User: The target is a DUF2004 domain-containing protein from Acinetobacter, possibly just one domain of it: MNKELSARAVLQQAAINSTHPFHNAILEFIQHHLDEIETSYWQKYFHTAQPSLIQVVEKLEFKSNTLPDDELDIEEMTYYENHLDFSLPDEISQYVICVVFEEDSIIDVCMES

The starting binder is an antibody Fv: VH: DVQLKQSGPGLVQPSQSLSITCTVSGFPLSLGNWHWVRQSPGKGLEWLGVIRILSKTYYNAAFISRLTISKDNSKSQVFFKMNSLQANDTGIYYCGRLGSSSAMDYWGQGTSVTVSS VL: DIQMTQTTSSLSASLGDRVTISCRASQDIKKFLNWYQQKPDGTVKLLIYYASLLYSGVPSRFSGSGSGTDYSLTISNLEQEDIATYFCQQYHDYPWTFGGGTKLEIK

What does the site look like?

Expert: The heavy chain meets a helix carrying E75, E76 and Y79, and strands carrying V100, I107 and C110. The light chain lies mainly along the helical stretch from N24 to E36. H: and L: mark heavy and light residues, numbered sequentially along each chain; unprefixed residues are the target's. All structures and outcomes here are predictions, untested by experiment.

User: What happens with H:S100→T and L:L53→Y?

Expert: The candidate scores far below the start. Originally, H:S100 in CDR-H3 touches C110, and L:L53 in CDR-L2 rests against L27 and E28. Both replacements are larger and may crowd the interface, but no reliable pose emerges to show how.

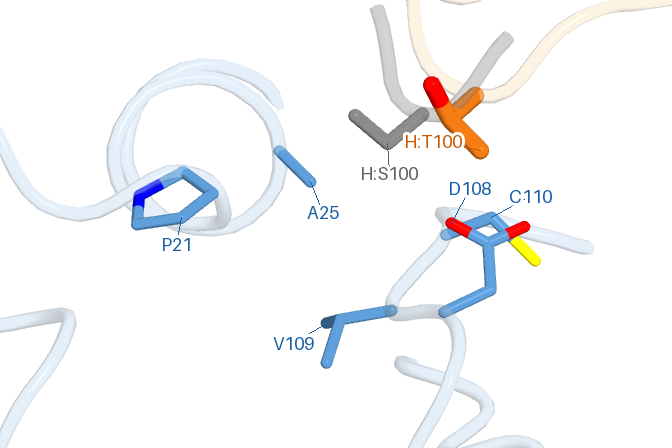
H:S100→T near D108, V109 and C110, with the old side chain gray, the new one orange and target residues blue. The close-ups each come from a single predicted structure, whose polar contacts are dashed; the text goes by what most predictions agree on, which may be fewer bonds.

User: And H:S102→G with L:Y49→F?

Expert: It ranks worse than the start. Glycine removes the hydrogen bond from CDR-H3 to E28. In the light framework, phenylalanine still lies against N24 and E28 but lacks the hydroxyl that bonded to N24. Neither substitution is isolated as the cause.

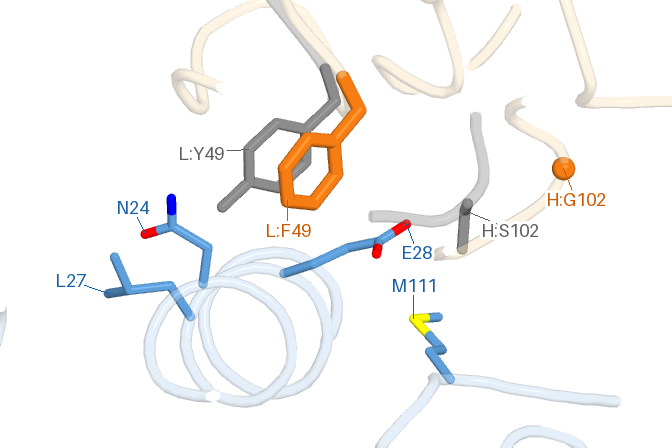
L:Y49→F and H:S102→G with N24, E28 and M111.

User: What about H:S102→R with L:S56→N?

Expert: The ranking is essentially unchanged, so the start remains the running best. Arginine trades the E28 hydrogen bond for contact with M111, suggesting that bond is replaceable. In CDR-L2, L:N56 gives up only a faint touch on N24.

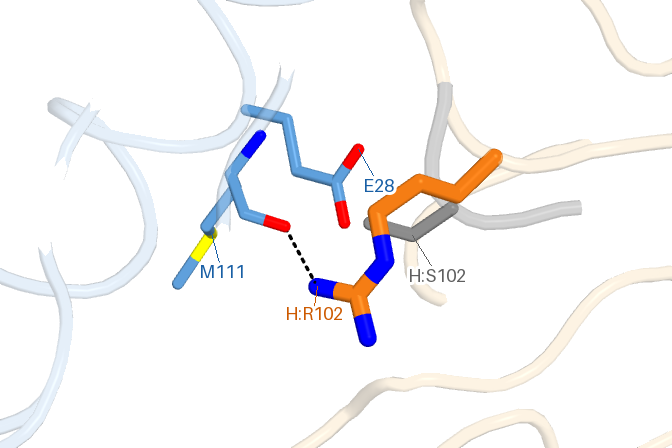
H:S102→R with E28 and M111.

User: How do L:F32→L and L:Y91→N fare?

Expert: They bring a large predicted loss, with no dependable pose. L:F32 in CDR-L1 sits against H32, Y95 and M111, while L:Y91 in CDR-L3 hydrogen-bonds to E28. The smaller replacements may neither fill that space nor reach the carboxylate.

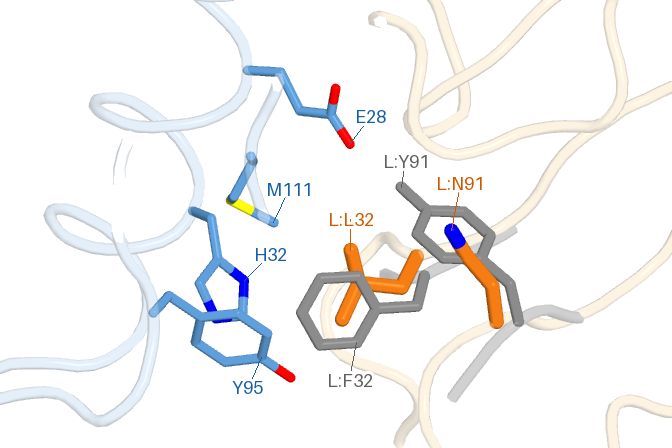
L:F32→L and L:Y91→N amid E28, H32, Y95 and M111.

User: H:I53→S and L:L54→I?

Expert: This candidate ranks level with the start and is not kept. In CDR-H2, isoleucine leans on Y79, whereas serine only grazes Y79 and H83, so bulk seems optional here. The CDR-L2 substitution drops a marginal N24 contact.

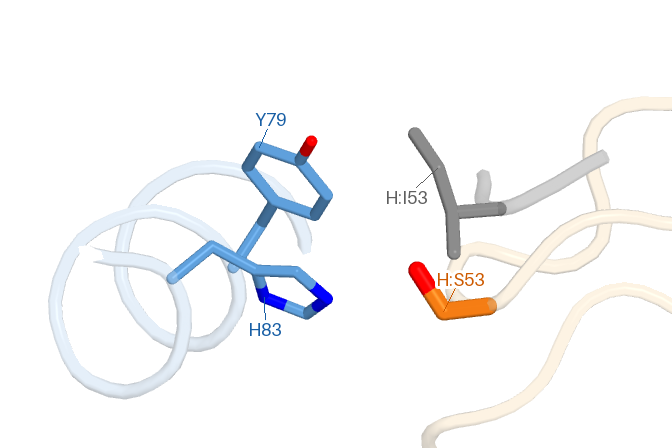
H:I53→S beside Y79 and H83.

User: Next, H:L54→S with H:S101→F?

Expert: It ranks far worse, and its placement is uncertain. H:L54 in CDR-H2 covers E75, E76 and Y79, a surface serine is probably too small to span. Phenylalanine also adds bulk in CDR-H3, where serine only brushed E28.

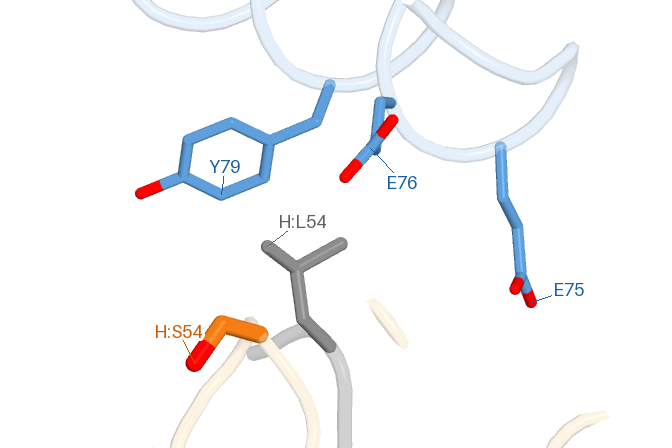
H:L54→S with E75, E76 and Y79.

User: What do H:I53→K, H:L54→H and L:F32→R do?

Expert: Together they score far below the start, without a trustworthy pose. Polar or charged groups replace hydrophobic side chains at both the Y79 and Y95 patches. The target's acidity evidently does not guarantee a welcome for positive charge.

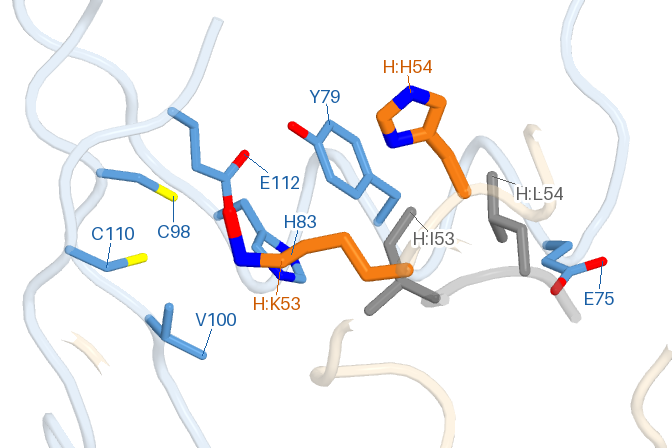
H:I53→K and H:L54→H with E75, Y79 and H83.

User: And H:L31→F, H:L54→F and L:Y49→R?

Expert: The result is a predicted loss. In CDR-H1, H:F31 leaves V100 and I107 for T78, Y79, N82 and H83, while H:F54 exchanges E75 for Y80. L:R49 touches N24 without tyrosine's hydrogen bonds. The backbone of L:L54 gains a bond to N24, but H:S102 loses its bond to E28. The larger side chains may shift the fit.

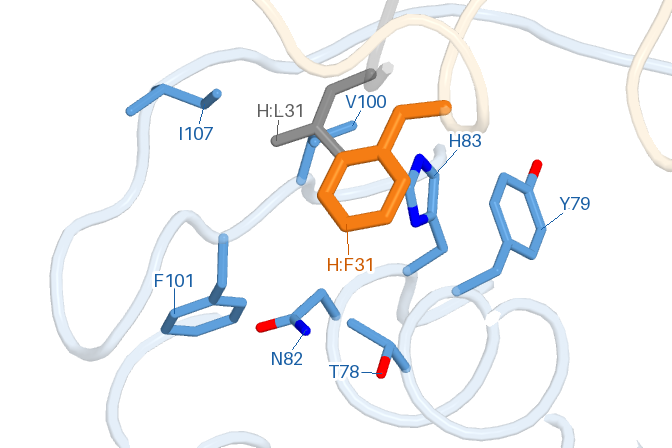
H:L31→F among Y79, N82, H83, V100 and I107.

User: What about H:P28→S with L:Y91→D?

Expert: This ranks far worse, and no pose is convincing. Serine removes the rigid CDR-H1 ring that rests on E102 and I107. Aspartate puts a negative charge where tyrosine bonded to E28, which could repel it.

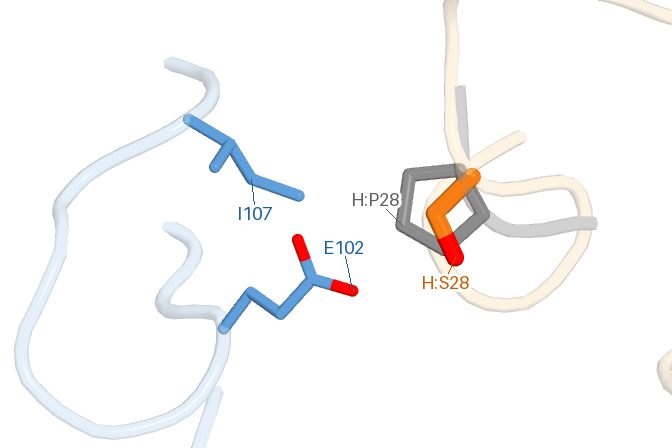
H:P28→S overlaid on the earlier design's pose, beside E102 and I107.

User: H:S101→N and L:Y50→Q?

Expert: A large predicted loss follows, with the pose unresolved. L:Y50 in CDR-L2 lies across E28, Q31 and H32 and hydrogen-bonds to H32 and D35. Glutamine can form hydrogen bonds but offers no flat ring. The asparagine near E28 may also contribute.

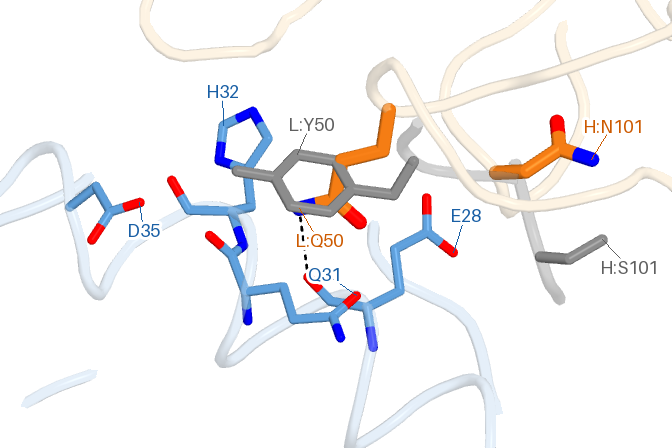
L:Y50→Q and H:S101→N with E28, Q31, H32 and D35.

User: How about H:G99→R with L:Y49→F?

Expert: It scores above the start and becomes the running best. L:F49 again keeps its N24 and E28 contacts without hydrogen bonds. Like the glycine before it, H:R99 in CDR-H3 has no lasting target contact. Elsewhere, H:S101 and L:Y50 gain bonds to the backbones of M111 and H32, while the H:S102 bond to E28 and some CDR-H1 packing disappear. Since L:Y49→F also appeared in a losing pair, arginine may be helping indirectly, through loop shape or charge.

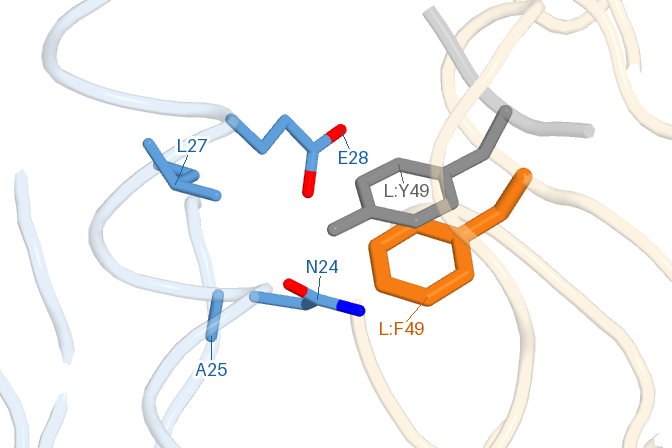
L:Y49→F beside N24, L27 and E28.

User: From there, H:I53→S, H:L54→P and L:L53→R?

Expert: The candidate falls far below the running best and has no reliable pose. H:I53→S was tolerated earlier, so suspicion falls on the others. Proline may distort the loop at E75, E76 and Y79, and arginine puts charge beside nonpolar L27.

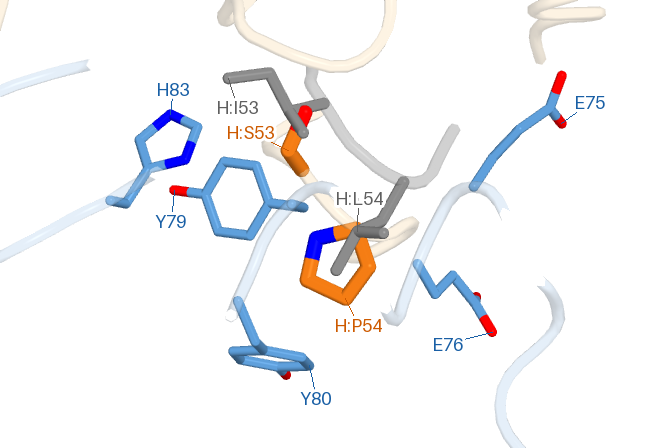
H:L54→P and H:I53→S with E75, E76, Y79 and H83.

User: And H:L54→R with L:Y50→T?

Expert: It ranks far worse, with no settled placement. Arginine might seem suited to E75 and E76, but leucine probably uses their nonpolar stems along with Y79. Threonine also removes the ring covering E28 and H32.

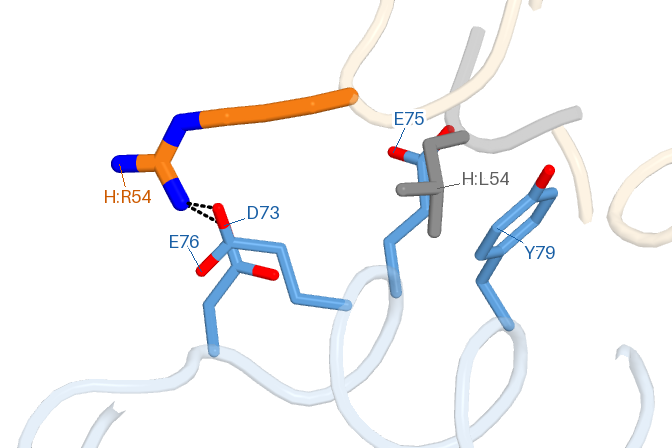
H:L54→R near D73, E75, E76 and Y79.

User: What happens with H:L54→Y and L:F32→V?

Expert: The predicted loss is large. H:Y54 hydrogen-bonds to Y80 and, through its backbone, to E75, but leaves Y79. L:V32 no longer holds H32, Y95 or M111. The new hydrogen bonds apparently cannot make up for the lost packing.

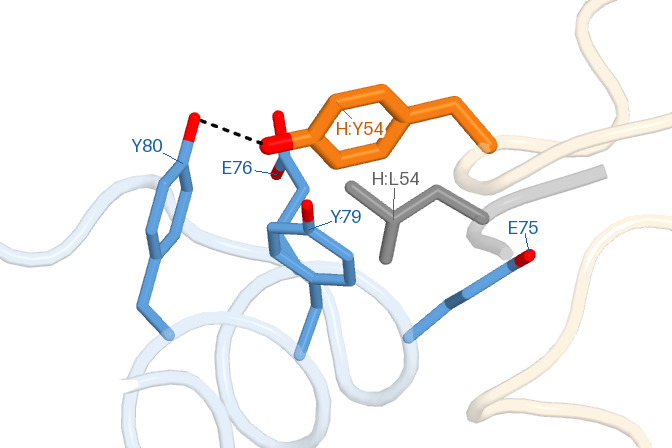
H:L54→Y with E75, E76, Y79 and Y80.

User: H:I53→P, H:A103→N and L:Y50→F?

Expert: This candidate ranks better, and all three carry forward. L:F50 loses the hydrogen bond to H32 but covers E28, Q31 and H32, suggesting the ring matters more than the hydroxyl. H:P53 keeps Y79 while releasing H83. Neither alanine nor asparagine at H:103 in CDR-H3 makes steady target contact here, and the credit cannot be divided.

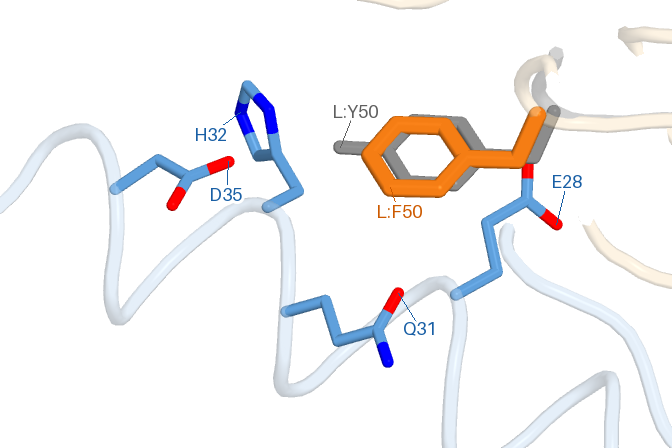
L:Y50→F with E28, Q31, H32 and D35.

User: What about L:F49→A with L:L54→E?

Expert: They give a predicted gain and form the new running best. Alanine abandons N24 and E28, while L:E54 keeps leucine's backbone bond to N24. Elsewhere, H:R97 in CDR-H3 forms a salt bridge with D108, and CDR-H1 regains contacts with V100 and I107, though H:S100 leaves C110. Removing the ring may let the antibody settle differently.

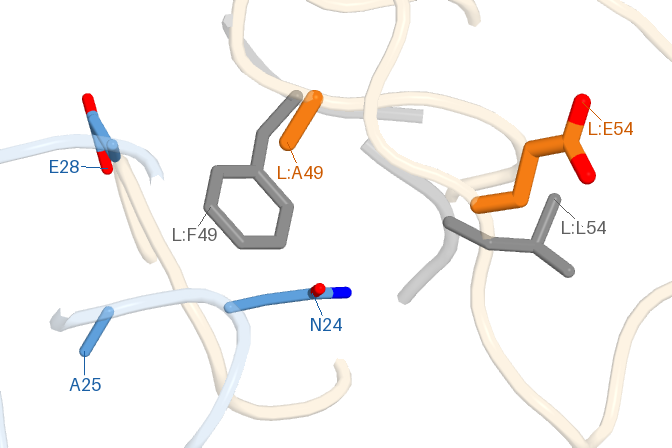
L:F49→A and L:L54→E near N24, A25 and E28.

User: And H:P28→S, H:S55→G and H:N103→Q?

Expert: The trio scores far below the running best. Serine loses I107 and scarcely reaches E102. H:N103 now hydrogen-bonds to D108, but the longer glutamine merely brushes E28, and the H:R97 salt bridge also goes. H:55 in CDR-H2 has no steady contact either way. A looser hold on the strands is the likely cause.

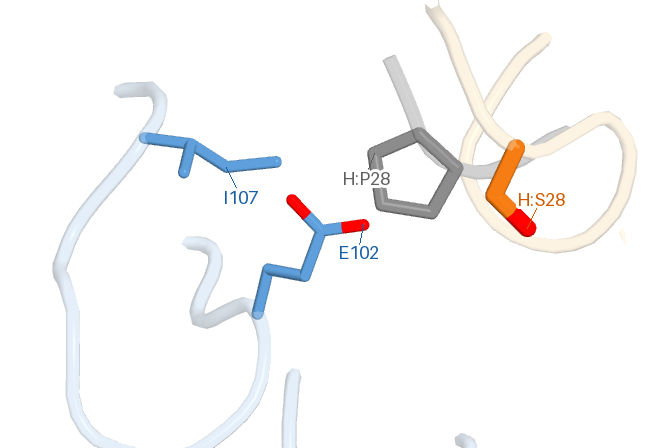
H:P28→S beside E102 and I107.

User: How do H:L31→M and H:P53→V compare?

Expert: They make no appreciable difference and are not kept. Methionine retains V100 and swaps E102 for T78, Y79 and N82, while valine rests on Y79 as proline does. More contacts need not mean a better design.

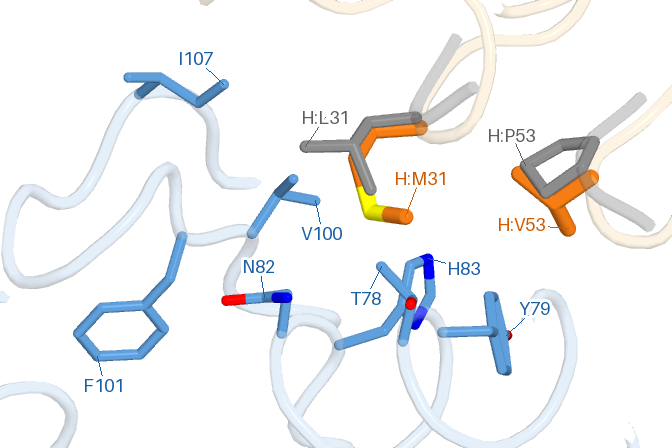
H:L31→M and H:P53→V with Y79, N82 and V100.

User: Which design is best overall?

Expert: The one carrying H:I53→P, H:G99→R, H:A103→N, L:Y49→A, L:Y50→F and L:L54→E. It ranks far better than the start, with a confidently predicted interface: VH: DVQLKQSGPGLVQPSQSLSITCTVSGFPLSLGNWHWVRQSPGKGLEWLGVIRPLSKTYYNAAFISRLTISKDNSKSQVFFKMNSLQANDTGIYYCGRLRSSSNMDYWGQGTSVTVSS VL: DIQMTQTTSSLSASLGDRVTISCRASQDIKKFLNWYQQKPDGTVKLLIAFASLEYSGVPSRFSGSGSGTDYSLTISNLEQEDIATYFCQQYHDYPWTFGGGTKLEIK

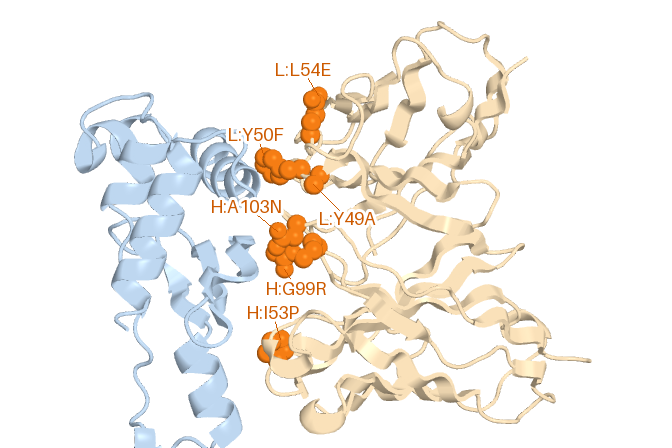
The final complex, with the target pale blue, the binder pale orange and side chains that differ from the start as orange spheres.

User: So what does this target want from a binder?

Expert: The predictions favor well-fitted nonpolar packing with selected polar partners. On the light chain, that means aromatic rings at L:32, against H32, Y95 and M111, and at L:50, along E28, Q31 and H32. It also means leucine at L:53 beside L27 and tyrosine at L:91 bonding to E28. On the heavy chain, they favor leucine at H:54 against the Y79 helix, with H:F27, H:P28 and leucine or methionine at H:31 over the strands.

In the best model, H:R97 and H:N103 engage D108, while L:K30 and L:K31 pair with E36 and D35. H:53 accepts several uncharged side chains, and L:49 can be small.

The predictions disfavor removing the rings at L:32, L:50, L:91 or H:28, or replacing leucine at H:54 or L:53, even with arginine near acidic residues. Because the substitutions all came in combinations, these preferences are inferred from recurring patterns.